An antibody approaching this site had to satisfy several kinds of chemistry at once. Leucine and valine side chains from helices and strands offered a greasy surface, but among them lay polar backbone groups and charged side chains, which are costly to bury without a partner. The target was a prevent-host-death family protein from Nocardiopsaceae, and the binder was an antibody Fv. Every structure and outcome described here came from computation, and none was measured.

Target sequence: MAVIRAEHVEELLRGAVPEPVLVVRRGAAEVVPKARLGDPEYRGALQVVSRQDLVDGEAAEDAAALARNLDATLSKLGG

Starting design: VH: QVQLVQSGAEVKKPGASVKVSCKAFGYNFNASIMHWVRQAPGQGLEWVGWIIPSNGRTNYAQKFQGRVTMTRDTSISTAYMELSRLRSDDTAVYYCARQLITKTDFDIWGQGTMVTVSS VL: DIQMTQSPSSVSASVGDRVTIACRASESIGNDLNWYQQRPGKAPQLLIYAASNLQSGVPSRFSGSGSGTDFTLTINSLQPEDFATYYCQQLQYGRATFGGGTKLEIK

Predicted structure:
């Protein structure tokens, strides 16, 4: 089963979370506010991409395609 | 503008250690992976390892396991590579190179740091 | 680790020539093959990613092809600035390897 899925990308792009960042922690993907990234529970989390990073990168792909690309990159890192 | 700026050239004796820095500008340092690649004079590119700035996780090429340590300071967007017990065949230019999490390539490289190990 | 074998190790060519450089992986890497150009005294620069996609700013005379284990970089109509060393690179299992390089020299 993919760790990063379309619903995570959809939440990242269109969700209500302020300044959202997609993270992976303990093998699970999550969209969290940037302000929370300093909290102890996220100390070891892999920060994958923010909403702003996608806008600046001119991502044109649909959410499912982007999720597959992000998940493939995560797999290549061993994890 | 996106760029990586490395520390200056080093001259070391065999047995010493060297620590090279790589400061990132113009992008989200924490949402990337920093690779280190070296190149001995007249030779090809050799991967040394990577560090993930957001969590500090590392992965080293087997050849360097036990002699290399990669660290980072996220408050100044800087990655470090320290190589210990230097020998003459560690003489090389050491590059840092960025991998975006969304990609598998190294799209931005530092200017390189020459490390010379001589007796 | 996956071994990357480049051929030839060097090639002499003239401005205007077409040059083809090969890269072979010791096991299948899908299309996860990248090409870099390194001019003398400079850091490498990304040319092509995912086997066939040109990096922004790279002239259209460069092209990449292949998948699995066999990959090719082609330069159509060589220009003076193309005389450099070219490297292929893969990143499987969290570990990168480079080909040995192909030095392209002016004839």
């Amino acid at each position: 089963m993919a760790v990063i899925r379309a619903e995570h990308v959809e939440e990242l792009l269109r969700g209500a979370v302020p300044e959202p960042v997609l993270v992976v922690r303990r093998g699970a993907a999550e969209v969290v506010p940037k302000a929370r990234l300093g909290d102890p529970e996220y100390r070891g989390a892999l920060q994958v991409v923010s909403r702003q990073d996608l806008v600046d990168g001119e991502a044109a792909e649909d959410a499912a395609a982007l999720a597959r690309n992000l998940d493939a990159t995560l797999s290549k890192l061993g994890g | 503008q996106v760029q990586l700026v490395q520390s200056g050239a080093e001259v070391k004796k065999p047995g010493a250690s060297v620590k090279v820095s790589c400061k990132a500008f113009g992008y989200n340092f924490n949402a990337s992976i920093m690779h280190w690649v070296r190149q001995a004079p007249g030779q090809g590119l050799e991967w040394v390892g990577w560090i993930i700035p957001s969590n500090g996780r590392t992965n080293y090429a087997q050849k360097f396991q036990g002699r290399v340590t990669m660290t980072r300071d996220t408050s100044i967007s800087t990655a470090y590579m320290e190589l210990s017990r230097l020998r003459s065949d560690d003489t090389a230019v050491y590059y840092c190179a960025r991998q975006l999490i969304t990609k598998t390539d190294f799209d931005i490289w530092g200017q390189g740091t020459m490390v010379t190990v001589s007796s | 680790d996956i071994q990357m074998t480049q051929s030839p190790s060097s090639v002499s060519a003239s401005v205007g020539d077409r040059v083809t450089i090969a890269c072979r992986a010791s096991e299948s890497i899908g299309n996860d093959l990248n090409w870099y150009q390194q001019r003398p005294g400079k850091a490498p620069q990304l040319l092509i990613y995912a086997a066939s996609n040109l990096q922004s700013g790279v002239p259209s005379r460069f092209s990449g092809s292949g998948s699995g284990t066999d990959f090719t970089l082609t330069i159509n109509s060589l220009q003076p600035e193309d005389f450099a060393t070219y490297y292929c690179q893969q990143l499987q299992y969290g570990r990168a390897t480079f080909g040995g390089g192909t030095k392209l020299e002016i004839k």

Numbering runs sequentially along each chain rather than by an antibody scheme. Binder residues are marked heavy or light, and unmarked residues belong to the target.

In the starting model, heavy Ile33 and Trp50 lay against Leu77, while heavy Ile52, Ser54 and Asn55 in CDR-H2 followed the stretch from Gly44 to Gln47. From CDR-H3, heavy Ile101 met Val48 and heavy Thr102 met Leu70. Light Asp32 and Gly94 engaged Lys76. Each step was compared with the baseline, the best design up to that point.

## Step 1: heavy S54W

Against the baseline, heavy S54W likely lost on predicted binding. The serine had rested on Gln47 and hydrogen-bonded to the backbone of Ala45 and Gln47. With tryptophan, the complex could not be modelled reliably. A small hydroxyl can approach a backbone closely, and a bulky indole probably could not take its place.

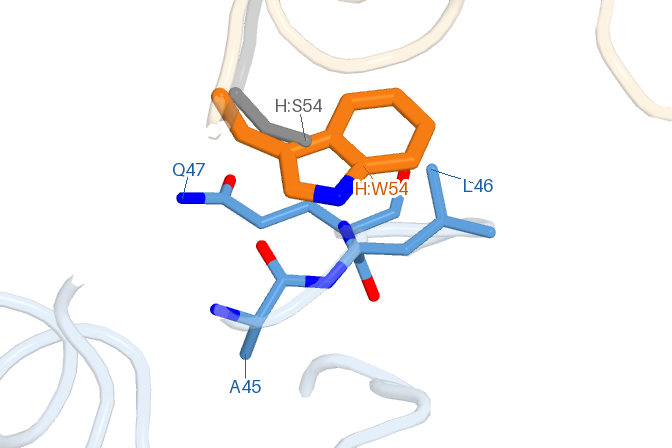
Heavy S54W is laid onto the earlier design's pose, with the old side chain gray, the new one orange and target Ala45, Leu46 and Gln47 blue. Only one of the repeated predictions is pictured each time, with dashes for its possible hydrogen bonds; the text counts only contacts that most of the models share.

## Step 2: heavy N55W

What heavy N55W did was reduce predicted binding. The asparagine had sat against Gly44 in a target loop, and the variant had no dependable pose. Tryptophan may have been too large here as well, although no contacts were available to confirm it.

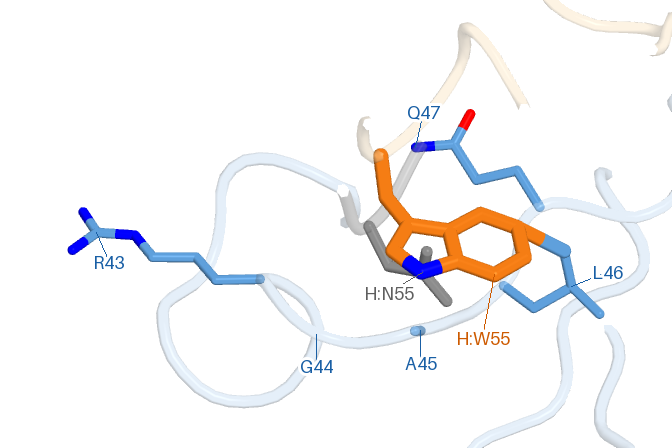
Heavy N55W is shown beside target Arg43 through Gln47.

## Step 3: heavy N55M

Per the model, heavy N55M probably left recognition of the target intact. The side chain traded its contact with Gly44 for one with Leu46, a natural partner for a flexible, nonpolar methionine. The amide therefore seemed dispensable, but the exchange brought no clear gain and was not kept.

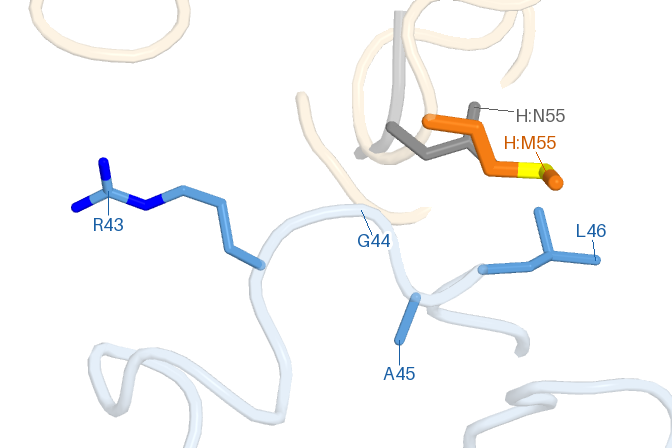
Heavy N55M is shown with target Arg43 through Leu46.

## Step 4: light D32Q

With light D32Q, the binder was predicted to hold the target less firmly. The CDR-L1 aspartate had formed a salt bridge with Lys76, and the variant could not be placed with confidence. Glutamine can hydrogen-bond but carries no charge, which suggested that the lysine needed an acidic partner here.

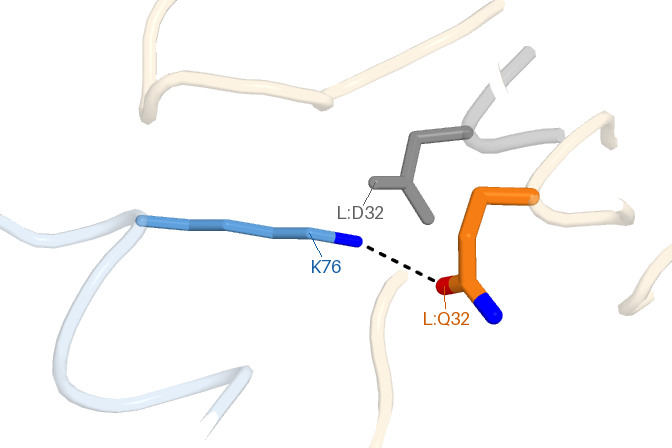
Light D32Q is shown next to target Lys76.

## Step 5: heavy S54I/light Y93Q

Carrying heavy S54I/light Y93Q, the design was expected to be a weaker binder than the baseline. Isoleucine removed the hydroxyl that had served the Ala45 and Gln47 backbone, whereas the CDR-L3 tyrosine had only grazed Lys76. No trustworthy pose emerged. Step 1 made the loss of serine the likelier cause, but the substitutions were not separated.

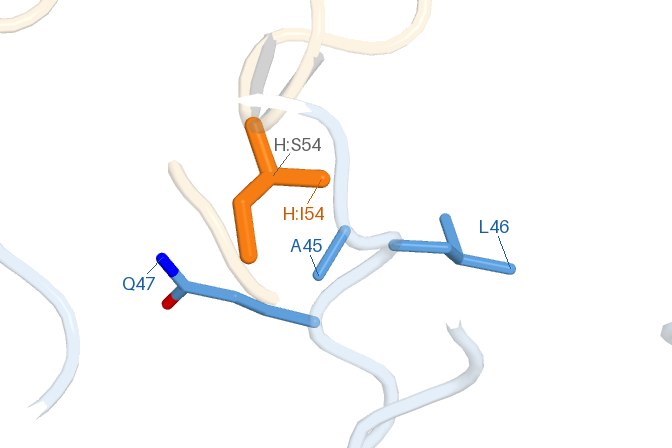
Heavy S54I is laid onto the earlier design's pose near target Ala45, Leu46 and Gln47.

## Step 6: heavy I101M

Against the baseline, still the starting design, heavy I101M won on predicted binding by a wide margin. Isoleucine had reached only Val48. Methionine kept that strand contact, extended to Thr73, Leu74 and Leu77 along the helix, and hydrogen-bonded to Thr73 through its backbone. Heavy Ala31 also settled against Gln47.

Isoleucine branches close to the backbone, so methionine's longer, more flexible chain probably spanned the nonpolar space between strand and helix better. This variant became the baseline.

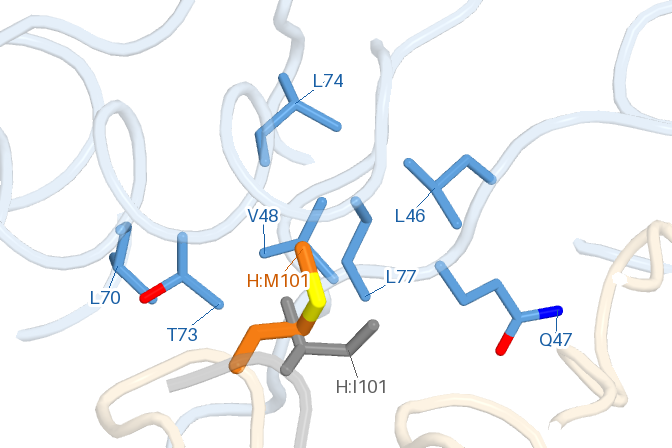
Heavy I101M is shown among target residues including Val48, Thr73, Leu74 and Leu77.

## Step 7: heavy N55Y/T102F

The computed effect of heavy N55Y/T102F was to reduce binding sharply. Tyrosine contacted Leu46 in place of Gly44. Phenylalanine kept threonine's contacts with Leu66 and Leu70 and added Val49, Asp53, Leu54, Gly57 and Ala59.

Despite further gains at Leu77, heavy Met101 lost its packing on Thr73 and Leu74, and heavy Ser54 lost its bond to Ala45. The added bulk may have shifted the binder, showing how a broader footprint can accompany a poorer fit.

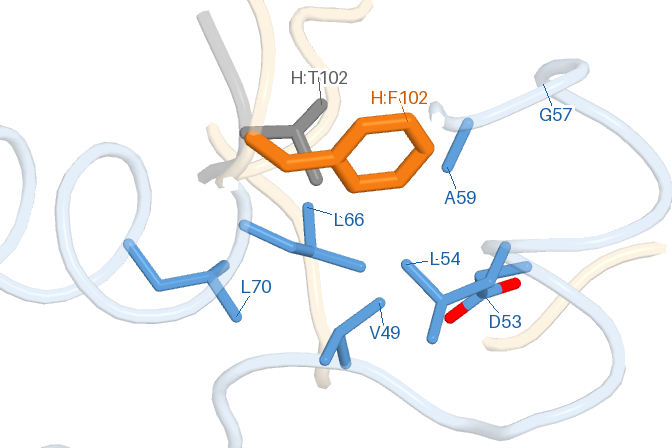
Heavy T102F is shown with target residues including Val49, Asp53, Leu54, Leu66 and Leu70.

## Step 8: heavy Y27I/R57Y

According to the model, heavy Y27I/R57Y probably impaired recognition severely. The CDR-H1 tyrosine had only brushed Asp53, and the CDR-H2 arginine had skimmed Leu77, Gly78 and Gly79. Neither replacement kept a consistent contact. Heavy Asn28 gained a hydrogen bond to Asp53, but heavy Met101 again stopped packing against Thr73 and Leu74, hinting at an indirect cost.

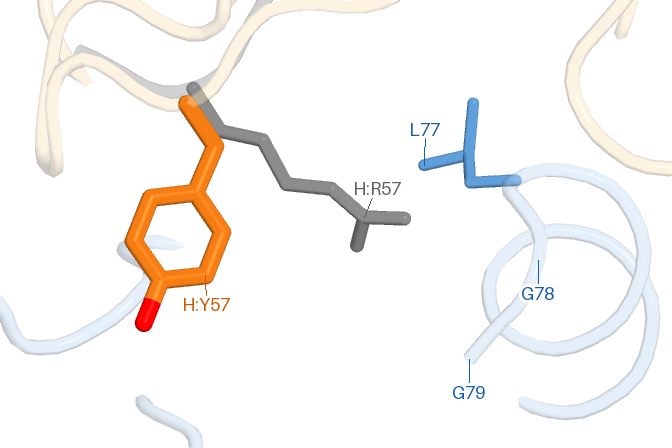
Heavy R57Y is shown near target Leu77, Gly78 and Gly79.

## Step 9: heavy A31L/M101I

With heavy A31L/M101I, the modelled binder held the target far less firmly. Leucine added Val48 and Ser50 to alanine's contacts with Gln47 and Val49. The restored isoleucine, however, touched only Val48, and heavy Trp50 lost Leu77. Given step 6, removing methionine plausibly explained much of the decline, leaving leucine's own effect unknown.

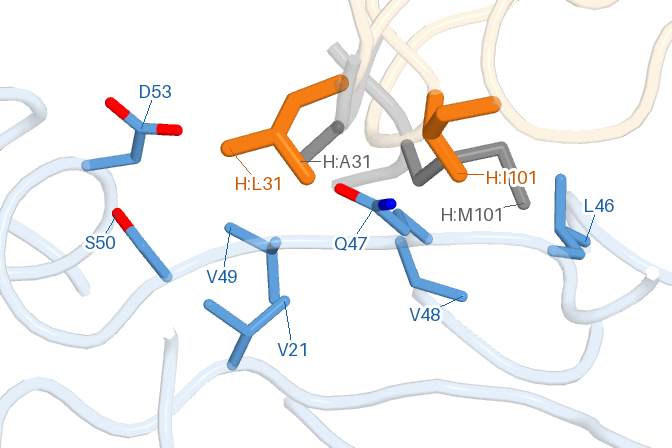
Heavy A31L/M101I is shown with target Val21, Leu46 through Ser50, and Asp53.

## Step 10: heavy I52L/S54D

Carrying heavy I52L/S54D, the design was predicted to be a much weaker binder than the baseline. The isoleucine had lain against Leu46, beside the serine's bonds to the target backbone, and the variant gave no reliable pose. Aspartate may have brought a charge against backbone carbonyls to which it could not donate a hydrogen bond. Leucine's different branching could also have contributed.

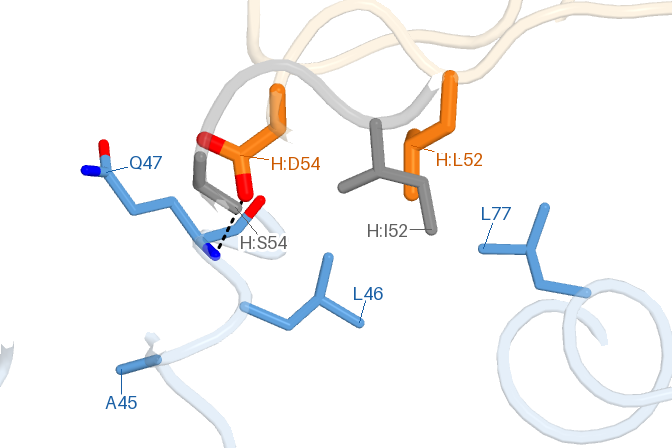
Heavy I52L/S54D is shown with target Ala45, Leu46, Gln47 and Leu77.

## Step 11: light G94S

Compared with the baseline, light G94S likely lost on computed binding. The glycine had made a main-chain hydrogen bond to the backbone of Lys76. Serine still bonded to that backbone and rested against the lysine, but light Tyr93 lost its own main-chain bond there. Heavy Met101 also lost its packing on Thr73 and Leu74, while heavy Ile52 and Arg57 gained Leu77. Glycine's compactness or backbone freedom may have let CDR-L3 sit better.

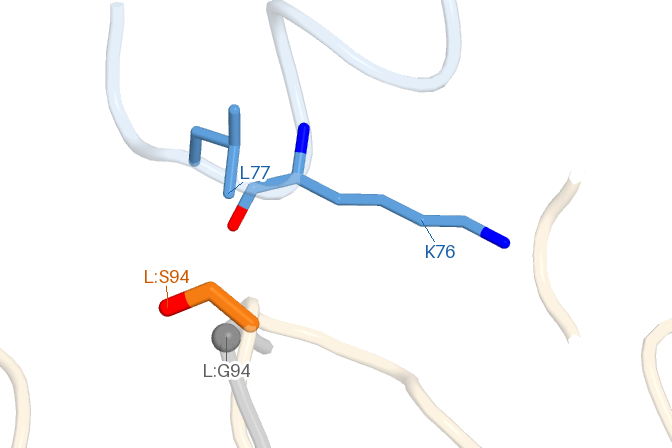
Light G94S is shown beside target Lys76 and Leu77.

## Step 12: heavy Y27L

What heavy Y27L did was cut predicted binding steeply. The faint contact with Asp53 disappeared, heavy Met101 packed against Leu46 instead of Thr73 and Leu74, and light Tyr93 lost its backbone bond to Lys76. The tyrosine's direct contact did not explain so large an effect. Together with step 8, the result suggested that its ring supported the shape of CDR-H1.

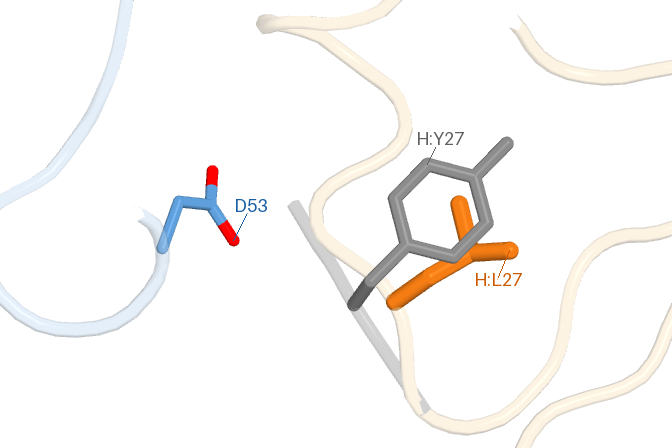
Heavy Y27L is shown near target Asp53.

## Step 13: heavy M101F/light Q92E

Per the model, heavy M101F/light Q92E probably enhanced recognition of the target. Phenylalanine kept Val48, Leu77 and the backbone bond to Thr73, exchanging the packing on Thr73 and Leu74 for Leu46. In CDR-L3, glutamate formed a salt bridge with Lys76, which glutamine had scarcely reached. Heavy Arg57 bonded to the Leu77 backbone and heavy Thr104 met Lys76, although light Tyr93 lost its bond.

A ring among aliphatic side chains and an acid beside a lysine both made chemical sense, so neither could be credited alone. The pair entered the baseline.

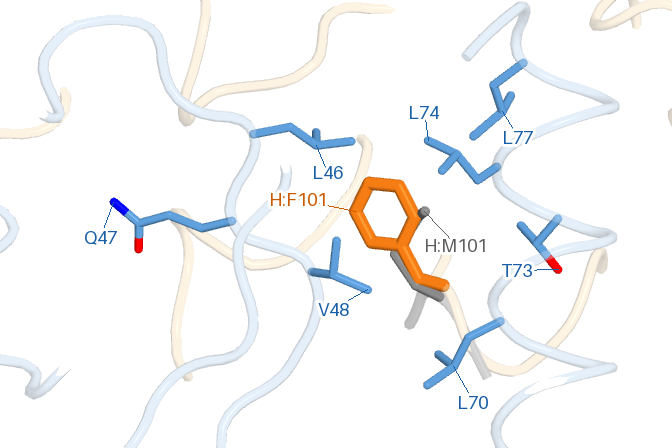
Heavy M101F is shown among target residues including Leu46, Val48, Thr73 and Leu77.

## Step 14: heavy T102L/light G94S

With heavy T102L/light G94S, the binder was expected to hold the target much less firmly. In this baseline the threonine had only skirted Leu66, Asn69, Leu70 and Thr73, whereas leucine pressed against Leu54, Leu66 and Leu70. Serine gave up glycine's backbone bond to Lys76, and heavy Thr104 lost that lysine too. The serine had already been unfavorable alone, so leucine's share remained uncertain.

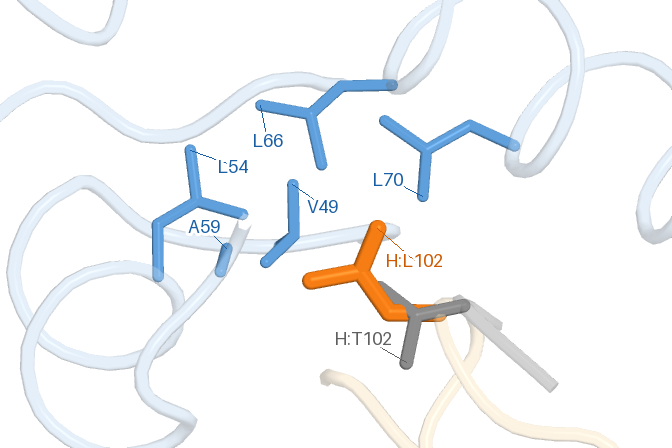
Heavy T102L is shown with target Val49, Leu54, Ala59, Leu66 and Leu70.

## Step 15: heavy A31H/Q99M

Carrying heavy A31H/Q99M, the design was predicted to be a stronger binder than the baseline. Alanine had touched only Gln47. Histidine lay against Val21, Gln47 and Asp53 and hydrogen-bonded to Gln47 and Asp53, as suits a ring that can both donate and accept. Methionine settled on Leu77, where glutamine had made only glancing contact.

Heavy Thr104 also gained Thr73, and light Leu91 and Glu92 packed against Lys76. Both substitutions were carried forward, their separate contributions unresolved.

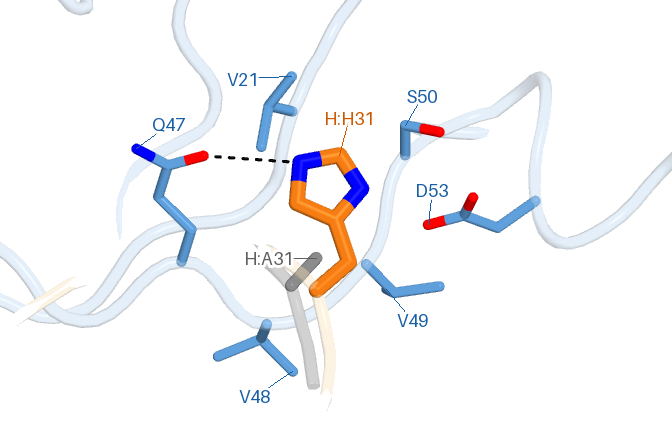
Heavy A31H is shown with target Val21, Gln47 through Ser50, and Asp53.

## Step 16: heavy N55T/F101S

Against the new baseline, heavy N55T/F101S lost heavily on predicted binding. Threonine contacted Leu46 rather than Gly44, a shift that had been harmless in step 3. Serine stayed on Val48, bonded to its backbone and retained the bond to Thr73, but could not reach Leu46 or Leu77. The new hydrogen bond probably failed to repay the lost hydrophobic packing.

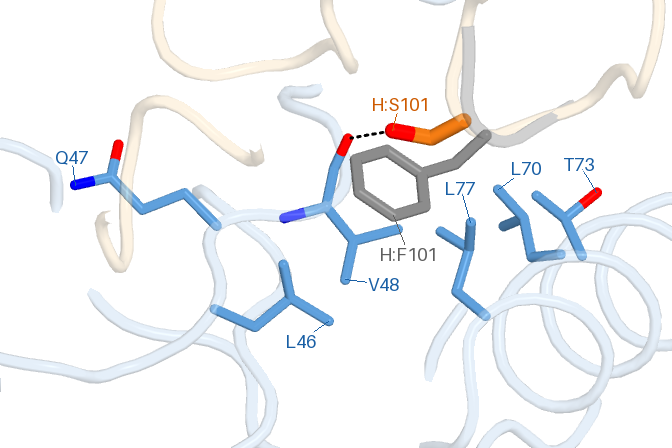
Heavy F101S is shown among target residues including Leu46, Val48, Thr73 and Leu77.

## Step 17: heavy N55V/T104Q

In essence, heavy N55V/T104Q left predicted binding as it was. Valine met Ala45 and Leu46 in place of Gly44, and glutamine added Lys76 to threonine's contact with Thr73. Heavy Phe101 gained packing on Thr73, while light Leu91 and Glu92 lost theirs on Lys76. The gains and losses may have cancelled, and the baseline stood.

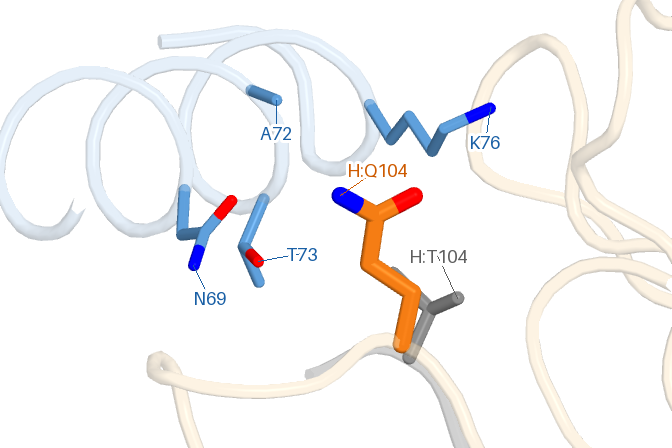
Heavy T104Q is shown with target Asn69, Ala72, Thr73 and Lys76.

## The resulting design and its interface

The best design was that of step 15, which differed from the start by heavy A31H/Q99M/I101F and light Q92E. It was predicted to bind far better than the starting design, and its interface was modelled with confidence.

Final design: VH: QVQLVQSGAEVKKPGASVKVSCKAFGYNFNHSIMHWVRQAPGQGLEWVGWIIPSNGRTNYAQKFQGRVTMTRDTSISTAYMELSRLRSDDTAVYYCARMLFTKTDFDIWGQGTMVTVSS VL: DIQMTQSPSSVSASVGDRVTIACRASESIGNDLNWYQQRPGKAPQLLIYAASNLQSGVPSRFSGSGSGTDFTLTINSLQPEDFATYYCQQLEYGRATFGGGTKLEIK

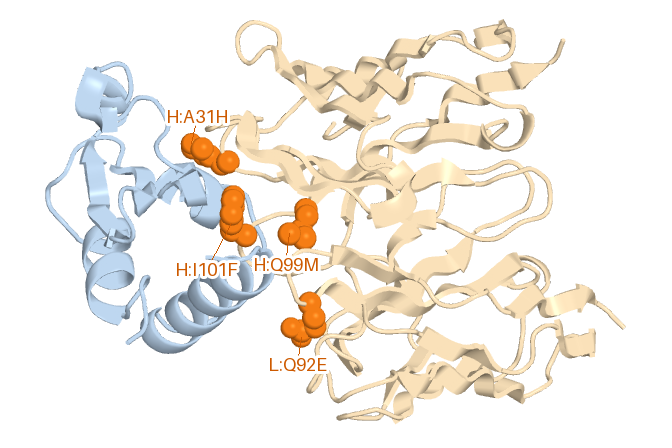
The whole final complex is shown with the target pale blue, the binder pale orange and the side chains that differ from the start as orange spheres.

The predictions favored a long or aromatic nonpolar side chain at heavy 101, either methionine or phenylalanine, linking Val48 on the strand to Leu77 on the helix. Heavy Ile33, Trp50 and Met99 added nonpolar cover around Leu77. Around this core, the preferred design gave polar groups matching partners: heavy Ser54 for the Gln47 backbone, heavy His31 for Gln47 and Asp53, and light Asp32 and Glu92 for Lys76, whose backbone paired with light Gly94. Heavy His31, Met99 and Phe101 and light Glu92 were supported only as members of paired substitutions.

The predictions argued against isoleucine or serine at heavy 101, neutralizing light Asp32, giving light Gly94 a side chain, or replacing heavy Tyr27 with an aliphatic residue. Bulky or acidic residues at heavy 54 also fared poorly, as did larger hydrophobes at heavy 102, although several of these were tried only in pairs. Heavy 55 tolerated methionine and, in a pair, valine, but not tryptophan. Overall, the models favored added contacts only when the nonpolar bridge between strand and helix and the polar pairings around it stayed largely in place.